# Side-chain swaps in a minibinder against a VRR-NUC domain protein

A phenylalanine on a strand of this bacterial VRR-NUC domain-containing protein sits among loops and a tryptophan-bearing helix. Across that site lay a 65-residue minibinder with two helices. No binder here was made or tested; all structures and outcomes were computed.

Target: MKEADIQRAIVNYLRSVLLPTHRVVAFPNASRRTATGRAANAVPGLTPGVFDLIIFGGSRCWWMEVKTQKGRLSHAQEEWRDWLLTMGLIPFAVVRSIDDARTAINAWGIPNRESVR

Starting binder: QDDEEEEDEAEEKVQKDAMDFMKEARKLMKKIKKGKDSDKSIKKLKKAAKKFQQKLEKVLKKLLQ

Backbone model:
């Protein structure tokens, strides 16, 4: 299953369960083209691929990085993760399935149709 | 139709604001990594993250109206 297919499934799931007070936005560029392309991920001044999805609402936001089952964070993504965790800036999770996304939003306390009733 | 256009504009705004935040955060993290003015750069990074979240909330409030 391609990473783009997994991302689409997760976005569809999130849009179906998030309350109107919360939204998910995907970044359209890297996942679609760069499954094998190094040049797009090497652009200076950007942190390529770190933020596939952002959820926001309640004056907070959360980041998700979508990976295949075998997909790994790049060195740049690991550094970004470590900074986010150390600074407590914005919560971050790697998700590889709808179940991972469900687990993340529940652990984060994001209100959603499955947890509210 | 106007709702779809408003949604597209909101997504583009979120994407732009996120990219702007990531660019600034990367610069500040480089300064912290080098040990130059780390406390000041950490404060700026936290402020940038808070400002980014405020921009997202403004987008959301507009869509909910």
């Amino acid at each position: 299953m391609k990473e783009a297919d997994i991302q689409r499934a997760i976005v569809n799931y999130l849009r179906s369960v998030l309350l109107p007070t919360h939204r998910v936005v995907a970044f359209p560029n890297a996942s679609r083209r760069t499954a094998t392309g190094r040049a797009a991920n090497a652009v200076p001044g950007l942190t390529p691929g770190v933020f596939d999805l952002i959820i926001f609402g309640g004056s907070r936001c959360w980041w998700m990085e979508v990976k295949t089952q075998k997909g790994r964070l790049s060195h740049a993504q690991e550094e970004w993760r470590d900074w986010l965790l150390t600074m407590g800036l914005i919560p971050f999770a790697v998700v590889r399935s709808i179940d991972d996304a469900r687990t993340a939003i529940n652990a984060w306390g994001i209100p959603n149709r499955e947890s509210v009733r | 139709q106007d709702d779809e256009e408003e949604e597209d504009e909101a997504e583009e705004k979120v994407q732009k604001d996120a990219m702007d935040f990531m660019k600034e955060a990367r610069k500040l993290m480089k300064k912290i990594k080098k040990g130059k003015d780390s406390d000041k750069s950490i404060k700026k990074l936290k402020k940038a993250a808070k400002k980014f979240q405020q921009k997202l909330e403004k987008v959301l409030k507009k869509l909910l109206q």

Each mutant was built on, and compared with, the running best, initially the starting binder. Swapped residues always belong to the binder, and the residues they touch belong to the target.

## p.Val14Ile/p.Met22Glu

On helix 1, Val14 rested against target Val25 and Phe56, while Met22 grazed Phe51. Next to the running best, this mutant was predicted to bind worse. Ile14 kept both partners, and Glu22 met Val50 and Trp80, nonpolar neighbours that may suit a carboxylate poorly.

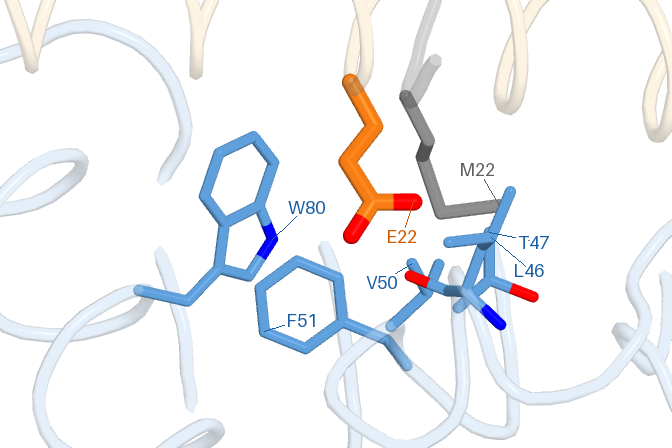
The p.Met22Glu swap near target Val50, Phe51 and Trp80, with the old side chain gray, the new one orange and target residues blue. In every panel, a dashed line is a polar contact in that particular model; the text follows the consensus of the predictions, so the two can differ.

## p.Arg26Leu/p.Leu56His

Arg26 on helix 1 brushed target Gly45 and Leu46; Leu56 on helix 2 lay against Phe56 and Cys61. The model suggested a far looser partner, with no reliable placement. Polar histidine may have disrupted a hydrophobic contact.

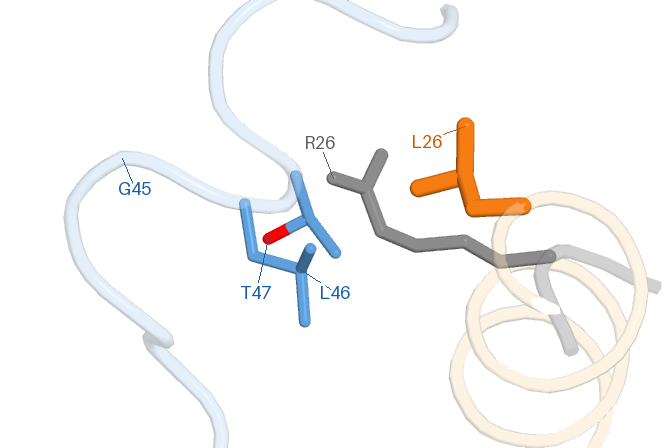
The p.Arg26Leu swap near target Gly45, Leu46 and Thr47.

## p.Val14Leu/p.Glu57Asn

Val14 touched target Val25 and Phe56, and Glu57 on helix 2 hydrogen-bonded to the Ser59 backbone. Predicted affinity fell steeply. No dependable complex emerged, leaving crowding by leucine only a conjecture.

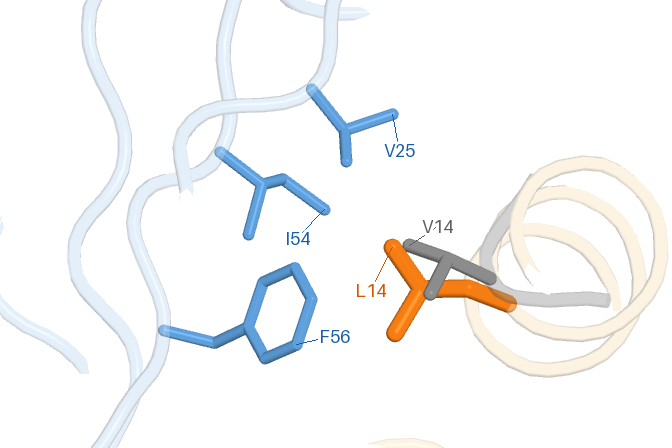
The p.Val14Leu swap near target Val25, Ile54 and Phe56.

## p.Glu7Val/p.Glu57Ile

Glu7 on helix 1 formed a salt bridge with target Arg23, and Glu57 bonded to the Ser59 backbone. Modelled recognition was poorer. Val7 scarcely reached Arg23, and Ile57 merely leaned on Ser59; losing both polar links probably contributed.

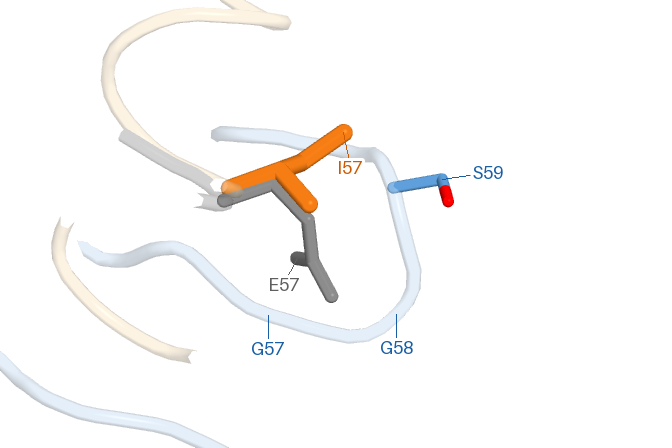
The p.Glu57Ile swap near target Gly58 and Ser59.

## p.Lys33Tyr/p.Leu56Val

Lys33 on helix 1 paired with target Glu79, while Leu56 covered Phe56 and Cys61. The computed interface ranked far below the running best, without a credible binding mode. Tyrosine cannot form the salt bridge, and valine may have been too short to fill leucine's place.

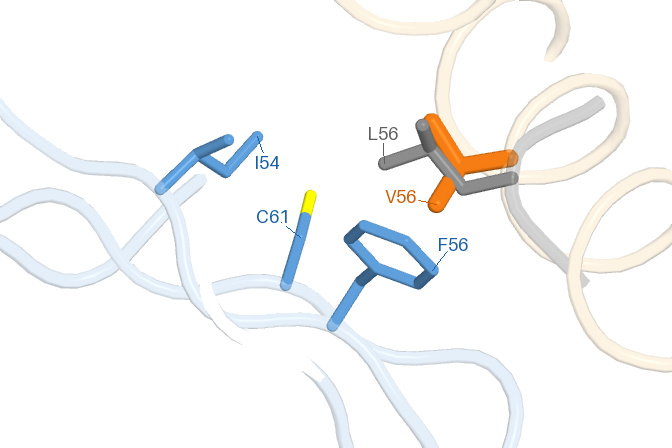
The p.Leu56Val swap near target Ile54, Phe56 and Cys61.

## p.Val14Met/p.Leu60Gln

Val14 and, on helix 2, Leu60 shared target Phe56, with Leu60 also touching Thr21. There was reason to expect much weaker binding. The model found no secure placement, perhaps because a longer chain and a polar amide both disturbed the packing around that ring.

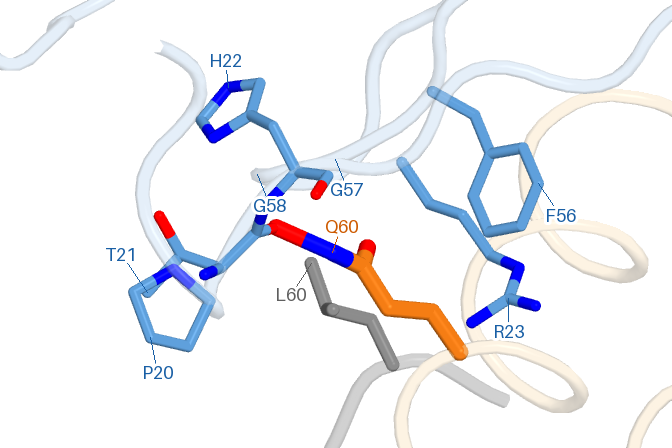
The p.Leu60Gln swap near target Thr21, Arg23 and Phe56.

## p.Gln15Arg/p.Lys46Arg

Gln15 on helix 1 bonded to the target's Ala26 backbone and touched Phe27 and Pro28; Lys46 on helix 2 skimmed Met87 and Leu89. This mutant was predicted to bind better and became the running best. Binder Arg15 kept the Ala26 bond while lying along Val25 and Phe27, and Arg46 packed against Met87 and bonded to its backbone. Arginine's long stem and hydrogen-bonding tip plausibly suited both sites, though neither swap was tried alone.

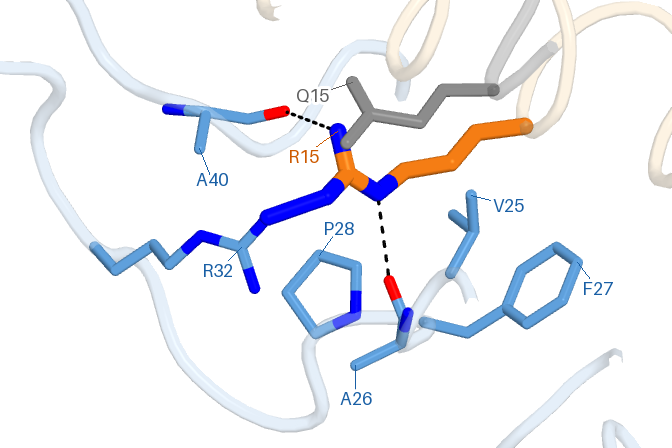
The p.Gln15Arg swap near target Val25, Ala26, Phe27 and Pro28.

## p.Met19Arg/p.Leu63Glu

Met19 on helix 1 rested on target Leu46, and Leu63 on helix 2 grazed Arg23. The pair gave a looser predicted partner. Glu63 gained a salt bridge with Arg23, but Arg19 largely withdrew from Leu46 and binder Lys33 left Trp83. The lost packing may have outweighed the new charge pair.

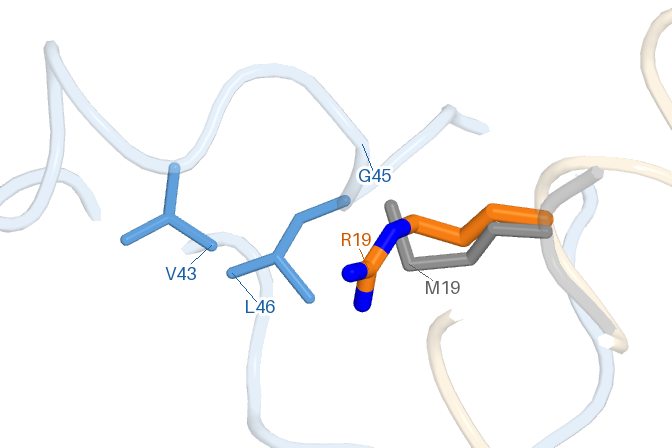
The p.Met19Arg swap near target Val43, Gly45 and Leu46.

## p.Glu11Arg/p.Leu64Val

Glu11 on helix 1 touched target Val25 and paired with the target's own Arg15; Leu64 on helix 2 met Pro20. Expected affinity dropped sharply, and the binder could not be placed with confidence. Charge reversal beside a target arginine probably caused repulsion, although the shorter valine may also have mattered.

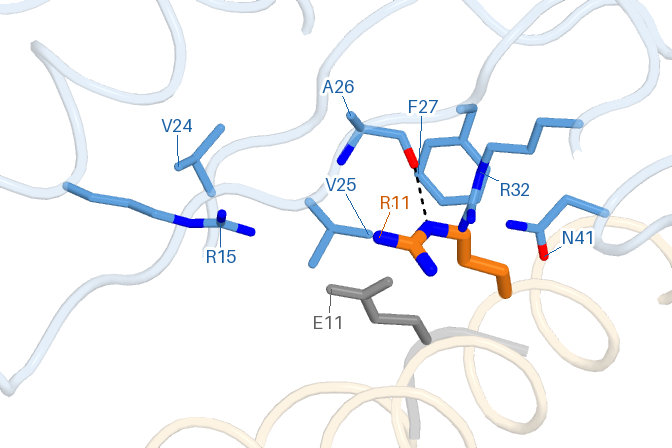
The p.Glu11Arg swap near target Arg15, Val25 and Arg32.

## p.Glu12Ala/p.Met19Asn

On helix 1, Glu12 had no lasting target contact, whereas Met19 touched Leu46. Modelled recognition was essentially intact, and the running best stood. Ala12 remained uninvolved; Asn19 kept Leu46 and hydrogen-bonded to Gly45 and Thr47, perhaps compensating for its smaller nonpolar surface.

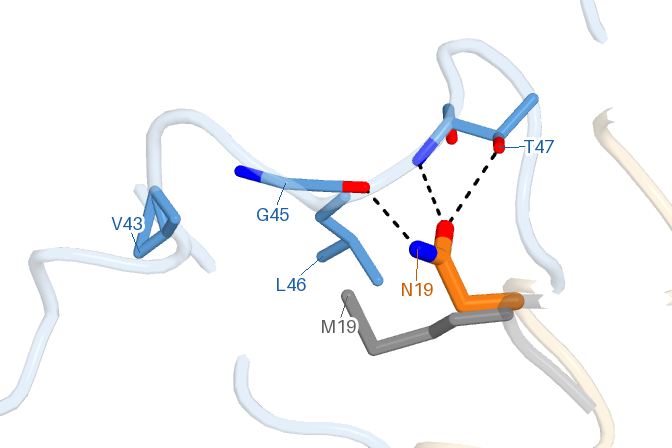
The p.Met19Asn swap near target Gly45, Leu46 and Thr47.

## p.Glu4Tyr/p.Asp8His

Neither Glu4 nor Asp8, early in helix 1, consistently touched the target. The computed interface roughly matched the running best, which was retained. The replacements made no steady contacts either, probably explaining the indifference.

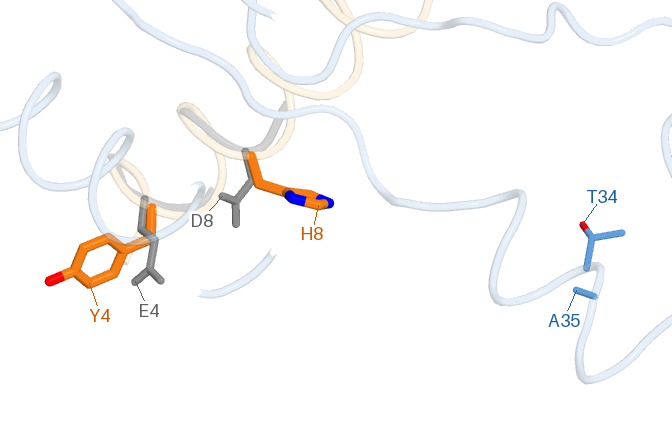
The p.Glu4Tyr and p.Asp8His swaps, with target Thr34 and Ala35.

## p.Leu60Asn/p.Leu63Tyr

Leu60 nestled against target Thr21, Arg23 and Phe56, while Leu63 just reached Arg23. Binding was expected to be much weaker. Asn60 bonded to the Thr21 backbone but abandoned Phe56, and Tyr63 added little. The binder shifted and its Gln53 lost a backbone bond to Cys61, suggesting that position 60 needed nonpolar bulk.

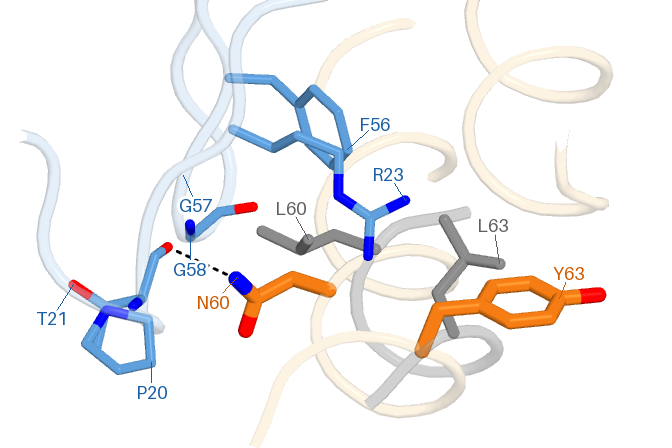
The p.Leu60Asn and p.Leu63Tyr swaps near target Thr21, Arg23, Phe56 and Gly58.

## p.Glu11Asp/p.Leu60Met

Glu11 engaged target Arg15 and Val25; Leu60 contacted Thr21, Arg23 and Phe56. This mutant bound better in the prediction and became the running best. Asp11 switched its salt bridge to Arg23, while Met60 kept leucine's partners and added His22. Binder Val59 also reached Phe56, although Glu57 lost its Ser59 bond. A shorter acid and a flexible hydrophobe may together have seated this end more snugly.

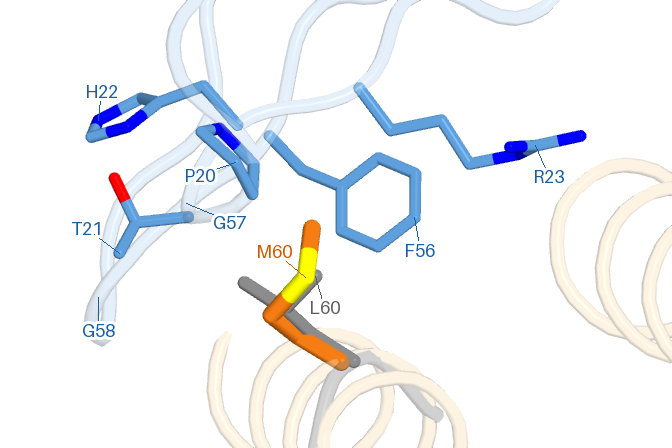
The p.Leu60Met swap near target Thr21, His22, Arg23 and Phe56.

## p.Ile42Leu/p.Glu57Asp

On helix 2, Ile42 lay against target Met87, and Glu57 against Gly58 and Ser59. The model indicated an about equally tight partner, so the running best stayed. Leu42 hardly touched Met87, Asp57 kept Ser59, and binder Arg46 lost its backbone bond. A new bond from binder Gln53 to the target's Arg60 backbone may have offset the losses.

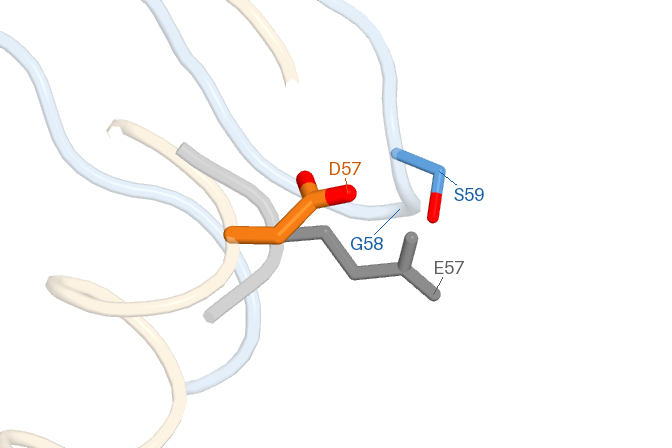
The p.Glu57Asp swap near target Gly58 and Ser59.

## p.Ala18Thr/p.Arg26Thr

On helix 1, Ala18 touched target Phe27, and Arg26 by now rested on Trp80. Predicted affinity increased, making this the running best. Thr18 bridged Phe27 and Trp63, whereas Thr26 only brushed Trp80. Modest extra bulk at position 18 probably filled space between the rings, though the swaps were not separated.

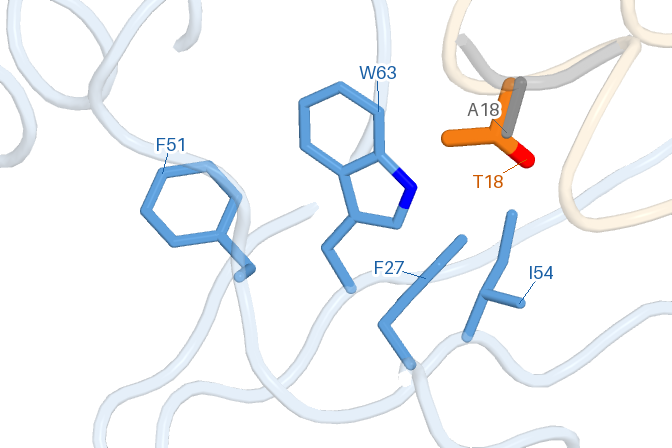
The p.Ala18Thr swap near target Phe27, Ile54 and Trp63.

## p.Thr18Ile/p.Thr26Glu

Thr18 spanned target Phe27 and Trp63, with Thr26 at the fringe of Trp80. Modelled recognition was far poorer. Ile18 traded both rings for Ile54, Glu26 stayed peripheral, and binder Phe21 and Gln53 lost their Trp63 contact and Cys61 bond, respectively. Isoleucine may have overfilled the space.

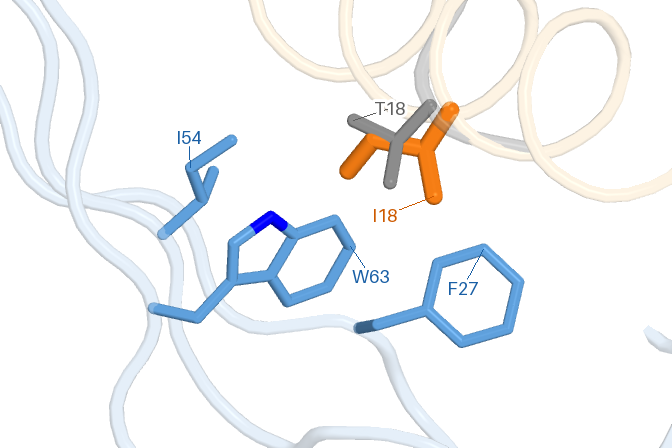
The p.Thr18Ile swap near target Phe27, Ile54 and Trp63.

## p.Val14Ile/p.Val59Ile

Val14 on helix 1 and Val59 on helix 2 both met target Phe56. The computed interface fell well below the running best. Ile14 held its contacts, but Ile59 disengaged, and binder Thr18 and Phe21 lost Trp63. The added bulk possibly nudged the helices out of position.

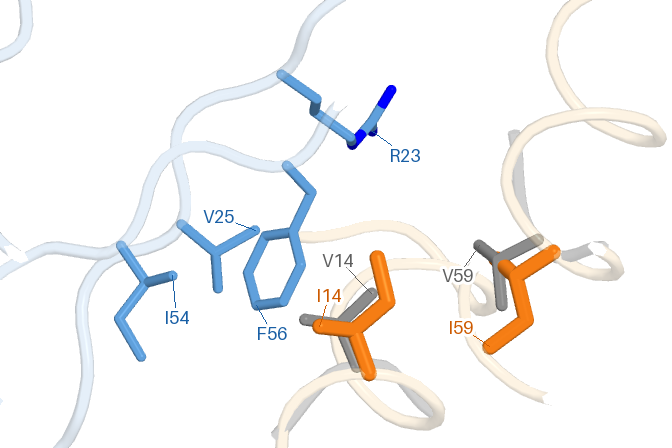
The p.Val14Ile and p.Val59Ile swaps near target Val25, Ile54 and Phe56.

## p.Ala49Val/p.Phe52Asp

On helix 2, Ala49 touched target Leu89, and Phe52 sat against Ile54, Cys61 and Ile90. Much weaker binding was expected, and no trustworthy complex formed. Replacing an aromatic ring with a charge in this hydrophobic patch was the likeliest cause.

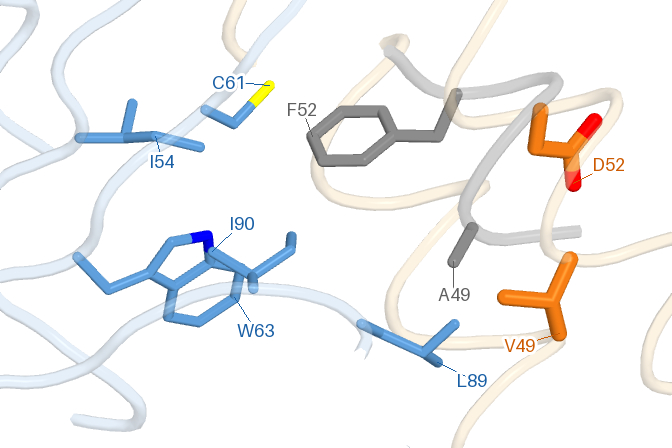
The p.Ala49Val and p.Phe52Asp swaps near target Ile54, Cys61, Leu89 and Ile90.

## p.Met19Leu/p.Ala25Pro

On helix 1, Met19 now contacted target Val50, and Ala25 faced Trp80. Next to the running best, predicted binding was far worse. Leu19 found no steady partner; Pro25 still touched Trp80, but binder Ile42 and Leu45 lost Met87 and Leu89, respectively. Proline, lacking a backbone NH, may have distorted the helix.

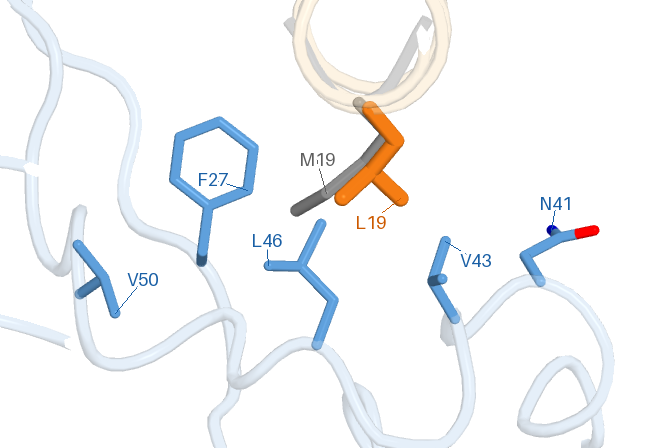
The p.Met19Leu swap near target Phe27, Leu46 and Val50.

## What the predictions favor

The best design carried p.Glu11Asp/p.Gln15Arg/p.Ala18Thr/p.Arg26Thr/p.Lys46Arg/p.Leu60Met. It ranked far above the start, with a confidently predicted interface.

Final binder: QDDEEEEDEADEKVRKDTMDFMKEATKLMKKIKKGKDSDKSIKKLRKAAKKFQQKLEKVMKKLLQ

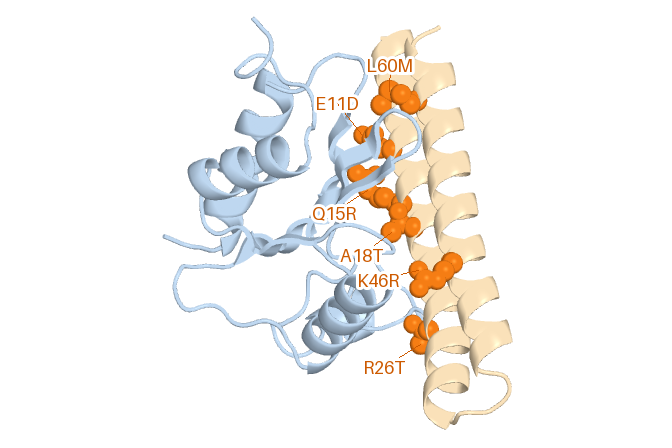
The final complex, with the target pale blue, the binder pale orange and side chains differing from the start as orange spheres.

Because swaps came in pairs, single-position preferences remain inferences. The predictions favored closely fitted hydrophobes around target Phe56: binder Val14, Leu56, Val59 and Met60. Binder Phe52 covered the neighbouring Ile54, Cys61 and Ile90, and a compact Thr18 fitted against Phe27 and Trp63. Binder Met22, Ala25, Met29 and Ile32 lined the target's Trp80 and Trp83.

Around this core, the models favored an acid at binder position 11 for the target's arginines, Lys33 opposite Glu79, and backbone hydrogen bonds from binder Arg15, Arg46 and Gln53 to Ala26, Met87 and Cys61. Binder positions 4, 8 and 12 appeared tolerant.

The predictions argued against enlarging binder Val14 or Val59, isoleucine at 18, shortening Leu56, polar residues at 52, 56 or 60, a positive charge at 11, and proline within helix 1.